An aspartate, flanked by a tyrosine and an arginine on a short helix, sat at the centre of the site on the target, a DksA C4-type domain-containing protein from Desulfovibrio.

Target sequence: MALDMVKGMEFKQVLELIQSGKPEQARALLAQLQESFLNLCQENENLRRQMDEVTQILNLAESVEFDGQKYWLNEQFRKKGPYCQVCYDRDALLVRLQEHDKHWHCQGCGNLYLKRAQGMERKQGLRAVQGKTIPLFVD

Starting minibinder, 90 residues: SDEEIDELIEEFDEKLDEYQALIEAGEDADLANYQAQLLSIEALLALNDRLIEAIEGTESLQKKIKYAIRKFRLEQNRRFTEKEIEELSQ

Predicted structure:
Amino acid sequence: MALDMVKGMEFKQVLELIQSGKPEQARALLAQLQESFLNLCQENENLRRQMDEVTQILNLAESVEFDGQKYWLNEQFRKKGPYCQVCYDRDALLVRLQEHDKHWHCQGCGNLYLKRAQGMERKQGLRAVQGKTIPLFVD
Amino acid sequence: SDEEIDELIEEFDEKLDEYQALIEAGEDADLANYQAQLLSIEALLALNDRLIEAIEGTESLQKKIKYAIRKFRLEQNRRFTEKEIEELSQ
């Protein structure tokens, strides 16, 4: 509202300068108004892009679920993933983990996520880890 | 300041690497590991809160949203870890 009134006054000033016999000043003011208008349009476009990006980030954050190691993206009827915990926590990037026989590997940051055994094999494999060596669980 | 923010980011990244290493080493029967994870999550939350405070007036909207989402997610990880500790303590 106030900006629209100010812009209207500025164009009115261009007409007044022409009518006062000052066309060079009128031309200079018009050029400044054109530049200001184009700058505002560009800024408005940039702000709209930022709002769209924020909306996408918020929607993704609501869909992310932690399993104790890594992230999964909840879609309406299934889970996508898994995704690297470090890449998401550090950079807000959902980087899909590559599956291997004993682990998941992140090509983005290089981190490994050991596949967790369930039941008896999981307890045996977990007890075999003695701190200095990260075991590959066999089964 | 930009220097303070850079130091906090570096400290956060170091703690994040330590946290991930605990996750990798973690076995399902190891209560001590989950307790160490909880301490790491609490340290990460404290550093993230300091980052939120440090950038309050001086940084882009994208960073503010990034750190806010990270706080929400670390709180989820804390709740998950607390639940595992509780189950292993029974």
């Amino acid at each position: 509202m106030a900006l629209d009134m100010v812009k209207g006054m500025e164009f009115k000033q261009v007409l007044e300068l022409i009518q006062s016999g000052k066309p060079e000043q009128a031309r200079a003011l018009l050029a400044q108004l054109q530049e200001s208008f184009l700058n505002l349009c560009q800024e408005n476009e940039n702000l709209r892009r930022q709002m769209d990006e924020v909306t996408q980030i918020l929607n993704l954050a609501e869909s992310v679920e932690f399993d104790g190691q890594k992230y999964w993206l909840n879609e309406q009827f299934r889970k996508k993933g898994p995704y690297c915990q470090v890449c998401y926590d550090r950079d807000a990037l959902l980087v899909r983990l590559q599956e291997h026989d004993k682990h998941w590997h992140c090509q983005g940051c290089g981190n490994l996520y050991l596949k967790r055994a369930q039941g008896m094999e999981r307890k045996q494999g977990l007890r075999a880890v003695q701190g200095k060596t990260i075991p590959l669980f066999v089964d | 300041s930009d220097e303070e923010i850079d130091e906090l980011i570096e400290e956060f990244d170091e703690k994040l690497d330590e946290y991930q290493a605990l996750i990798e080493a973690g076995e399902d029967a190891d209560l001590a590991n989950y307790q160490a994870q909880l301490l790491s999550i609490e340290a990460l939350l404290a550093l993230n809160d300091r980052l939120i405070e440090a950038i309050e007036g001086t940084e882009s909207l994208q960073k503010k949203i990034k750190y806010a989402i990270r706080k929400f997610r670390l709180e989820q990880n804390r709740r998950f870890t607390e639940k595992e500790i509780e189950e292993l303590s029974q």

All structures and binding outcomes here were computed, reflecting predicted interface quality with no experiment behind them.

That aspartate was target D89, and the binder approached it with helices 1 and 3. Helix 1 lay against target Q85, V86 and R90 and reached the strand at N111 to Y113. Helix 3 ran from target V54, past Y71, Y88 and D89, to F66 and the adjoining loop. All mutations were made in the binder, each set on the best design so far.

## Step 1

D13E/E27K/K66D altered two neighbours of target R90. Binder D13 had formed a salt bridge with it, and K66 had hydrogen-bonded to its backbone while resting against target D91. Loop residue E27 had no steady partner.

Predicted affinity fell sharply, and the variant could not be placed reliably. An aspartate at 66 may have been repelled by target D91, though its effect was not isolated.

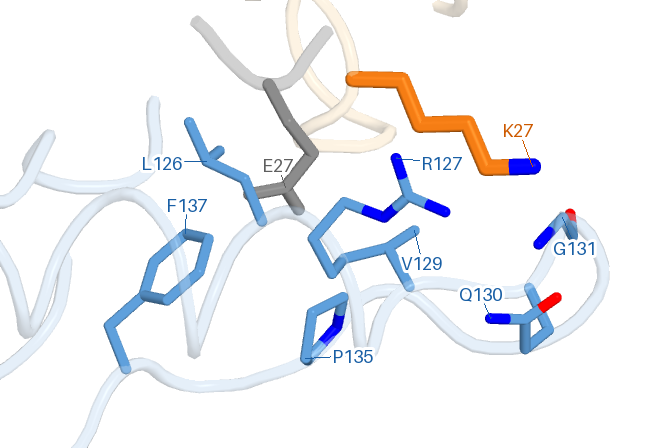
E27K, with the old side chain gray, the new one orange, and target residues including R127, V129 and Q130 blue. Each close-up shows one of several predicted models, with close polar atoms joined by dashes; the text goes by what most predictions agree on, which may be fewer bonds.

## Step 2

E27D/A29G/N77R changed two loop residues without steady contacts, along with N77, which had touched target F66 and hydrogen-bonded to target Y71.

The variant was predicted to bind far more weakly. No dependable complex emerged, so the contacts could not distinguish an effect of the altered loop from one of the longer side chain at 77.

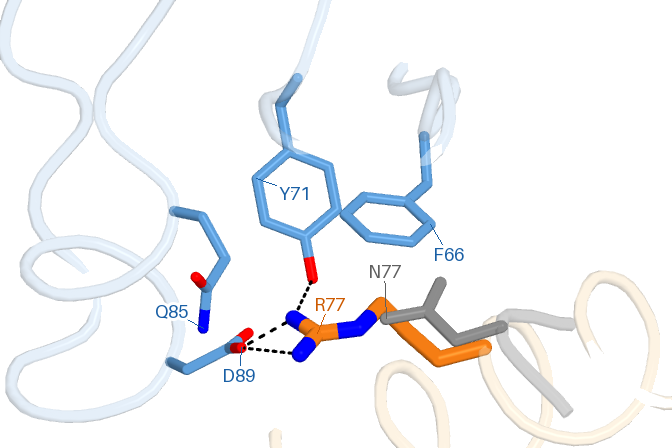
N77R beside target F66, Y71, Q85 and D89.

## Step 3

In F12L/D13F/E27D, the main contact at stake was the salt bridge from D13 to target R90. Binder F12 had only grazed target D89, and E27 had been free.

These mutations were predicted to impair binding severely, leaving no credible pose. A bulky phenylalanine may have suited the charged surface near position 13 poorly, but either companion mutation could have contributed.

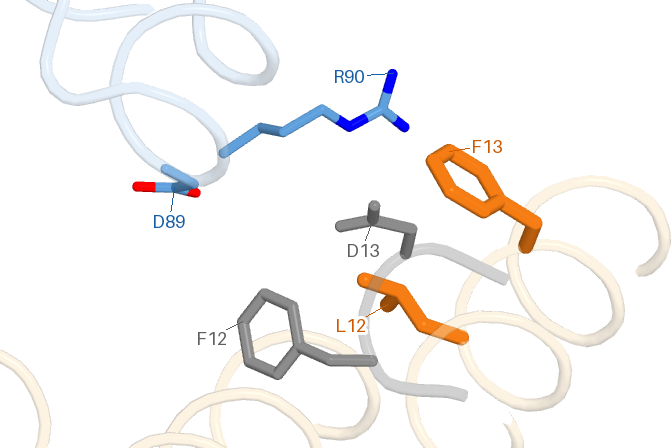
D13F and F12L with target D89 and R90.

## Step 4

E24M/R70N/R73F replaced both arginines facing target D89. R70 had hydrogen-bonded to its backbone, while R73 had paired with its charge and contacted target Y71 and Y88. Binder E24 had rested on target L112.

A much weaker binder was expected, and its position was uncertain. Asparagine is shorter than arginine and phenylalanine offers no side-chain hydrogen bond, so target D89 probably lost polar partners.

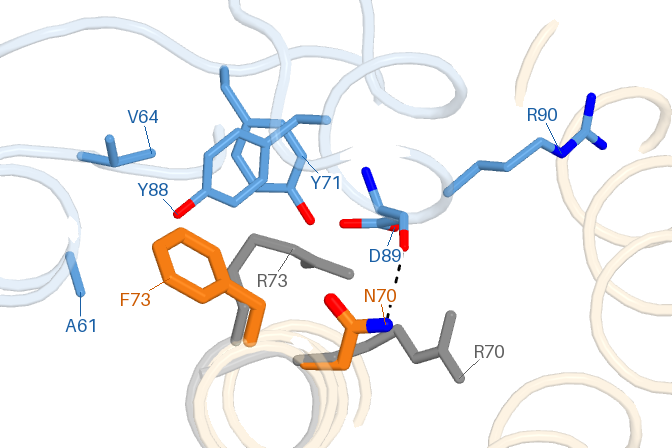
R73F and R70N among target Y71, Y88, D89 and R90.

## Step 5

D13N/Q20S/I65A neutralised one side chain and shortened two. D13 had paired with target R90, and I65 had touched target V54. Q20 had lain against target V86, N111 and Y113, hydrogen-bonding to the L112 backbone.

Predicted affinity rose, and this became the best design so far. N13 still touched target R90, S20 hydrogen-bonded to target Q85, and A65 stayed on target V54. Binder I23, E24 and K66 gained contacts with target Q85, Q69 and A92, respectively, although R73 lost its bonds to target Y71 and D89. Smaller side chains may have let the helices settle better, but no single mutation could be credited.

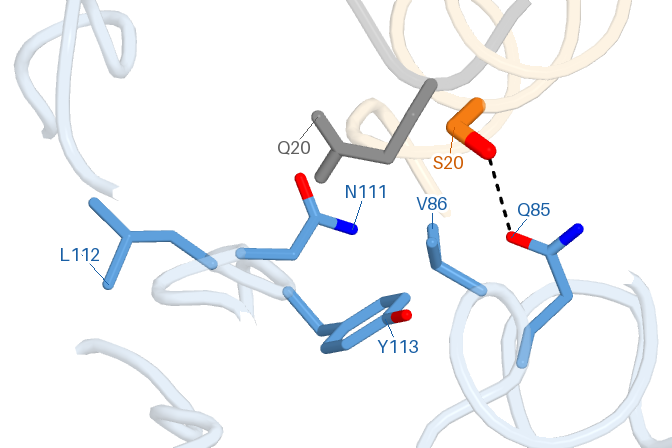
Q20S with target Q85, V86, N111, L112 and Y113.

## Step 6

I23S/G26Q/L61T put polar side chains at three positions. I23 had nestled against target Q69 and Q85, G26 had brushed target Q69, and L61 had leaned on target V54.

Predicted affinity dropped steeply, with no trustworthy pose. Lost nonpolar packing was a plausible cause, as was the removal of a flexible glycine just after helix 1.

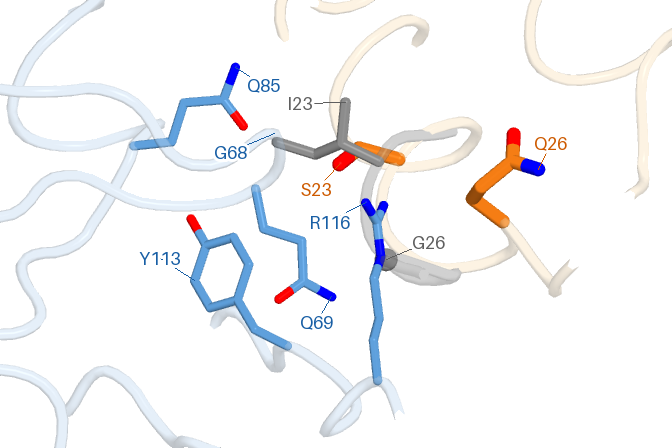
I23S and G26Q near target Q69, Q85, Y113 and R116.

## Step 7

S20N/Q62K/N77K exchanged hydrogen-bonding residues: S20 had bonded to target Q85, Q62 to target E53, and N77 to target Y71.

The combination was expected to be a far weaker binder, and it found no settled placement. Asparagine might have crowded the space that serine occupied at 20, but there were no contacts to confirm this.

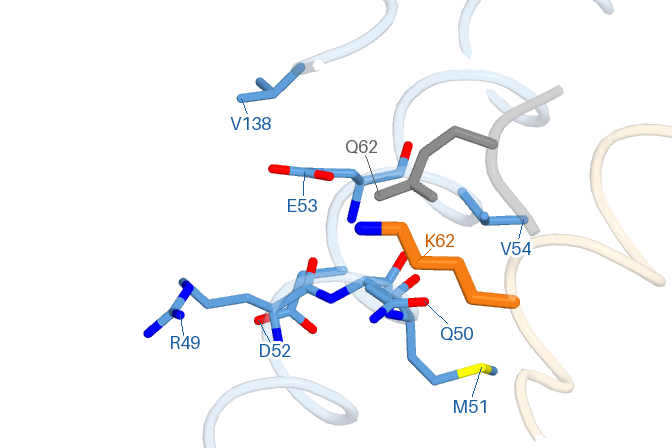
Q62K near target Q50, D52, E53 and V54.

## Step 8

Before L16I/A65V/R70P, L16 had packed against target D89 and R90, A65 had touched target V54, and R70 had bonded to the backbone of target D89.

The set was predicted to impair binding greatly, and the modelled complex was unreliable. Proline within helix 3 probably disrupted its backbone hydrogen bonding, and the beta-branched isoleucine and valine also favour helices less than the residues they replaced.

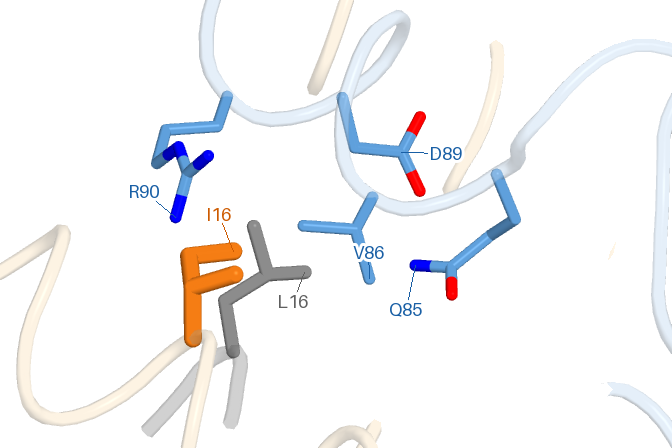
L16I with target Q85, V86, D89 and R90.

## Step 9

F12W/A25M/N77E involved two marginal contacts, F12 with target D89 and A25 with target Q69, plus the firmer hold of N77 on target F66 and Y71.

Much weaker binding was predicted, without a clear pose. Glutamate at 77 would have brought negative charge near target D89, making repulsion a reasonable but unproven explanation.

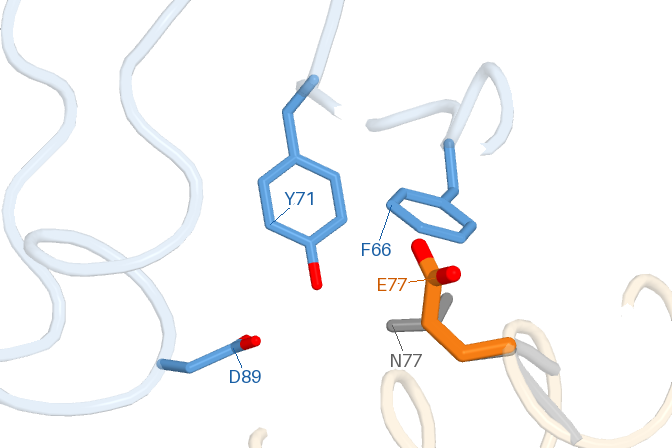
N77E beside target F66, Y71 and D89.

## Step 10

L61I/Q62N/R73I lay entirely in helix 3. L61 had touched target V54, and Q62 had bonded to target E53. R73 had packed against target V64 and Y88 and hydrogen-bonded to the V64 backbone.

Predicted affinity fell a long way, and no convincing complex formed. As in step 4, a nonpolar residue at 73 could not have supplied arginine's hydrogen bonds, though neither step tested that position alone.

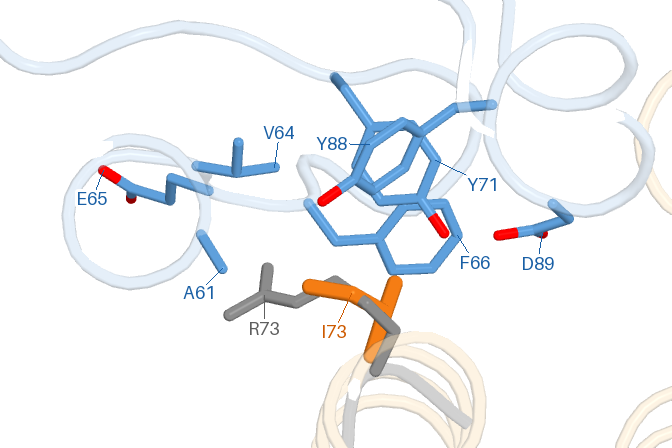
R73I among target V64, Y71, Y88 and D89.

## Step 11

L16S/Q62E/K66Y replaced the leucine on target D89 and R90, the glutamine bonded to target E53, and the lysine lying on target A92.

This variant was predicted to bind much more weakly and had no well-defined position. Serine probably gave up packing at 16, while glutamate at 62 would have faced a like charge in target E53.

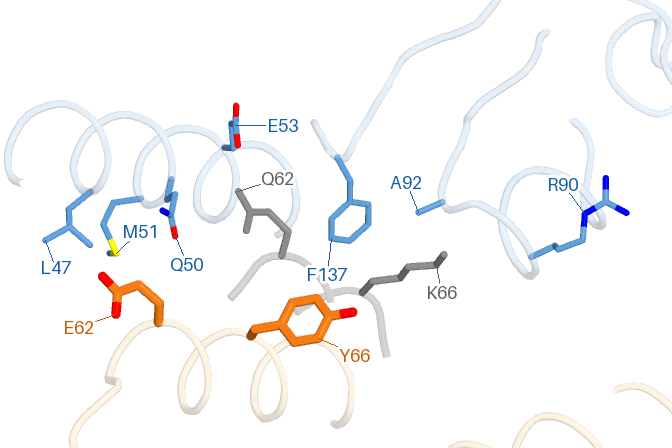
K66Y and Q62E with target Q50, E53, R90 and A92.

## Step 12

F12Y/S20T/K66E acted where F12 had skimmed target D89, S20 had bonded to target Q85, and K66 had touched target A92.

The result was a large fall in predicted affinity, with no pose worth interpreting. Together with step 1, it suggested that an acid at 66 was unwelcome near target D91, although threonine's extra methyl group at 20 could also have mattered.

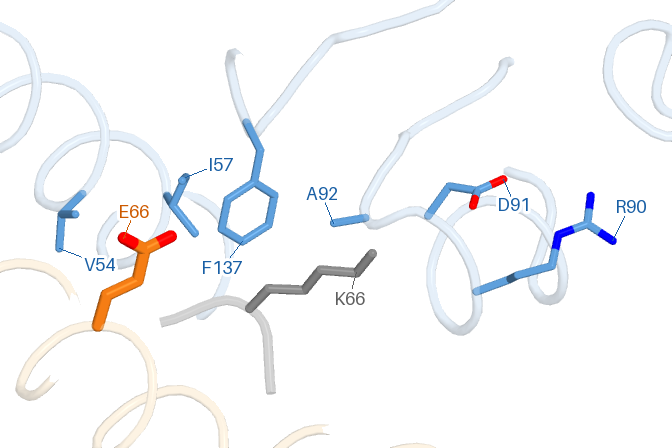
K66E near target I57, R90, D91 and A92.

## Step 13

E24Q/A25P/Q62T changed the end of helix 1 and the start of helix 3. The backbone of E24 had bonded to target Q69, which A25 had just brushed, and Q62 had bonded to target E53.

The mutations were predicted to improve binding and were carried forward. Q24 kept the bond to target Q69 and added hydrogen bonds to target N111 and the backbones of L112 and L114. P25 made only glancing contact, and T62 retained the bond to target E53. The new links to the target strand probably helped. Glutamine can donate hydrogen bonds where glutamate cannot, and proline may have shaped the helix end, but their contributions were not separated.

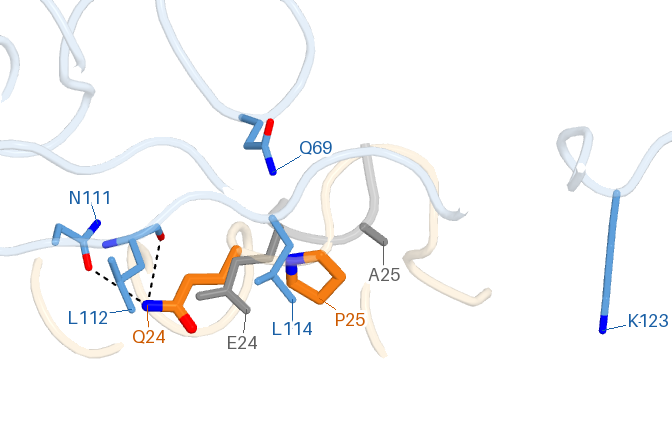
E24Q and A25P with target Q69, N111, L112 and L114.

## Step 14

L16F/L61F/E84A introduced two aromatic rings. L16 had rested on target D89 and R90, the L61 backbone had bonded to target Q50, and E84 had no regular partner.

The variant was expected to be a weaker binder and was not kept. F16 added contact with target V86, and F61 packed against target L47 and Q50. However, the pose shifted: S20 lost target Q85, I23 and Q24 lost contacts with target Q69, and binder E59 approached the like charge of target E43. The rings may have gained local packing at the cost of the wider fit.

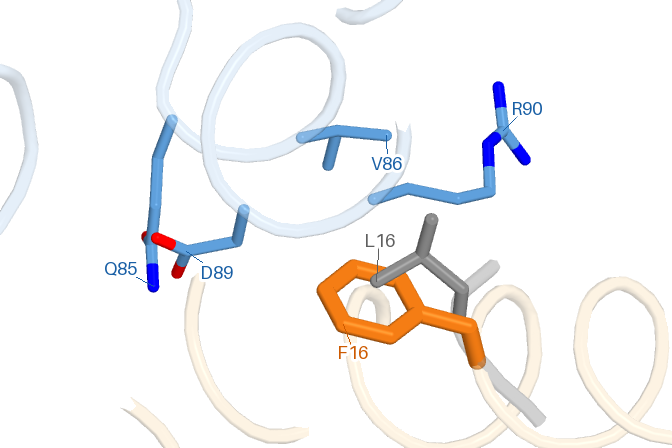
L16F with target Q85, V86, D89 and R90.

## Step 15

Q24K/N77R/E84S replaced Q24, which had bonded to target Q69 and the strand from N111 to L114, and N77, which had contacted target F66 and Y71. E84 had made no steady contact.

Predicted affinity was essentially unchanged, so the step 13 design stayed. R77 kept the asparagine's contacts and added a salt bridge to target D89, whereas K24 scarcely reached target Q69. The binder shifted, and E27 lost its salt bridge to target R116. Gains and losses may have cancelled. Arginine at 77 was tolerated here, despite its presence in step 2.

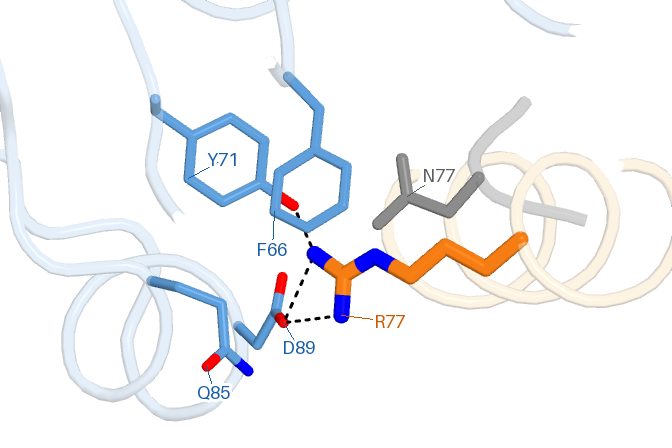
N77R among target F66, Y71, Q85 and D89.

## Step 16

K63M/I69A/N77K changed three helix 3 residues. K63 had no lasting contact, I69 had packed against target I57, L58 and A61, and N77 had met target F66 and Y71.

This design was predicted to bind more tightly and became the best design so far. K77 lay along target F66 and Y71, hydrogen-bonded to target Q85 and formed a salt bridge with target D89. A69 hardly touched its old partners, but in the shifted pose L16 reached target V86 and A65 reached target I57. Lysine seemed to suit the site, with its carbon chain against the rings and its charge by the acid. Since N77K also appeared in step 7, any benefit probably depended on the accompanying residues.

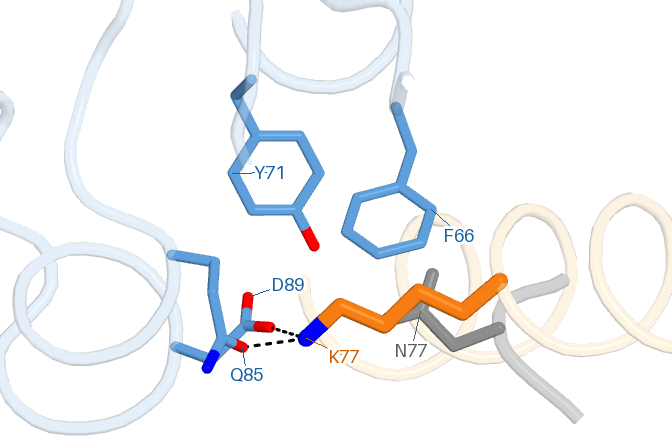
N77K among target F66, Y71, Q85 and D89.

## Step 17

D28L/D30L/F80E removed two loop acids and added one to helix 3. D28 had bonded to the backbone of target A117, D30 had been unengaged, and F80 had covered target F66, D67 and G68.

Predicted affinity plunged, and the binder's placement became unreliable. Glutamate at 80 would have traded aromatic packing for a like charge near target D67, and the leucines may also have disturbed the loop.

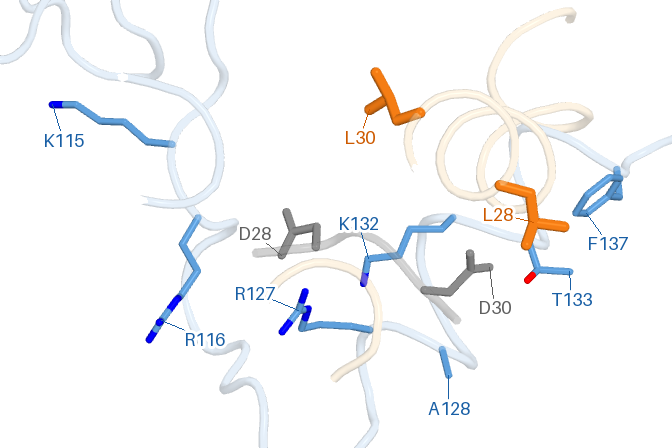
D30L and D28L near target K115, R116, R127 and A128.

## Step 18

E3A/L51I/E59D lay largely outside the interface. E3 and L51 had no steady target contacts, and E59 had only grazed target Q50.

The variant was predicted to bind about as tightly as before and was not adopted. D59 likewise grazed target Q50, and the P25 backbone gained a hydrogen bond to target R116. These positions were probably too peripheral to matter much.

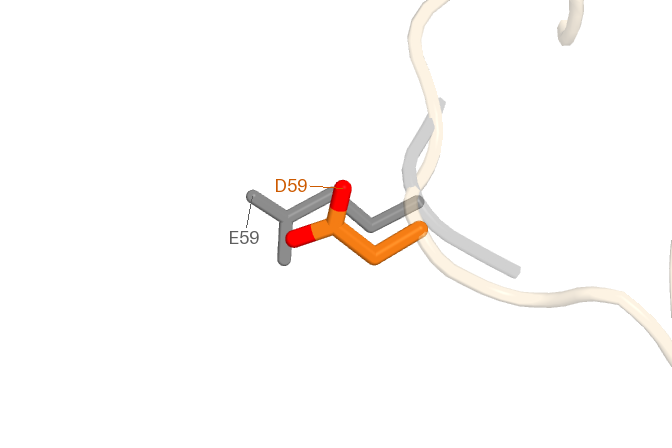
E59D, with no target residue close enough to be drawn.

## Step 19

In S60N/Y67M/Q76M, only Q76 had engaged the target, touching its E65 and F66 and hydrogen-bonding to the backbones of its V64 and F66.

Predicted affinity held about level, and the step 16 design remained. M76 packed against target V64, E65 and F66 without those hydrogen bonds, N60 brushed target Q50, and M67 stayed free. Binder K77 gained a bond to target Y71, while F72 lost contact with target E62. Packing may have compensated for the lost polar contacts.

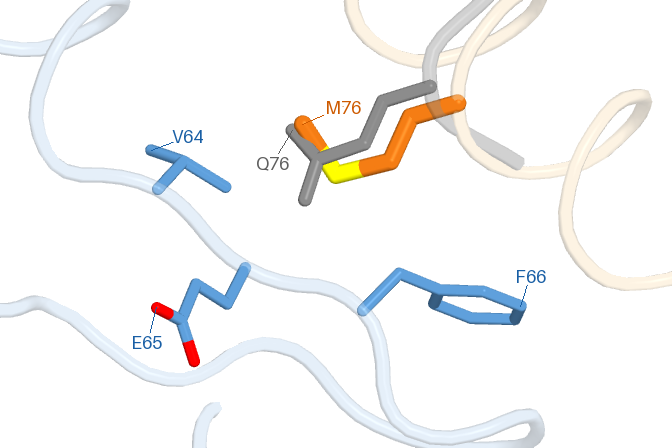
Q76M with target V64, E65 and F66.

## The final design

The best design overall came from step 16 and carried D13N/Q20S/E24Q/A25P/Q62T/K63M/I65A/I69A/N77K. It was predicted to bind far more tightly than the starting design, with a confidently modelled interface.

Final sequence: SDEEIDELIEEFNEKLDEYSALIQPGEDADLANYQAQLLSIEALLALNDRLIEAIEGTESLTMKAKYAARKFRLEQKRRFTEKEIEELSQ

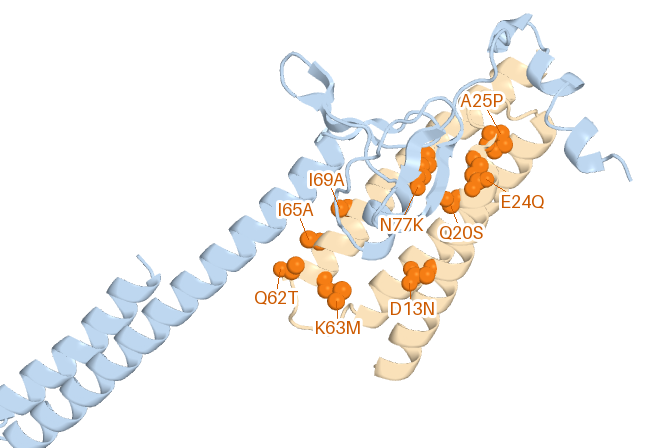
The whole final complex, with the target pale blue, the binder pale orange and side chains that differ from the start as orange spheres.

## What the predictions favoured

Because mutations always came in threes, preferences at single positions remained inferences. The predictions favoured long, positive side chains around target D89: binder R70 bonded to its backbone, while R73 and K77 paired with its charge and packed against nearby aromatic rings. Elsewhere on helix 3, they favoured a neutral hydrogen-bonding residue at 62 for target E53, alanines at 65 and 69, and an aromatic ring at 80 over target F66 to G68. Position 76 accepted glutamine or methionine.

On helix 1, the favoured pattern was leucine at 16 and isoleucine at 23 for packing, a small serine at 20 for target Q85, and glutamine at 24 beside the target strand. In the following loop, E27 and D28 held target R116 and A117.

The combinations that lowered predicted affinity pointed to what to avoid: acids at binder positions 62, 66, 77 or 80, nonpolar replacements for R73, proline within helix 3, and bulky rings at 13, 16 or 61.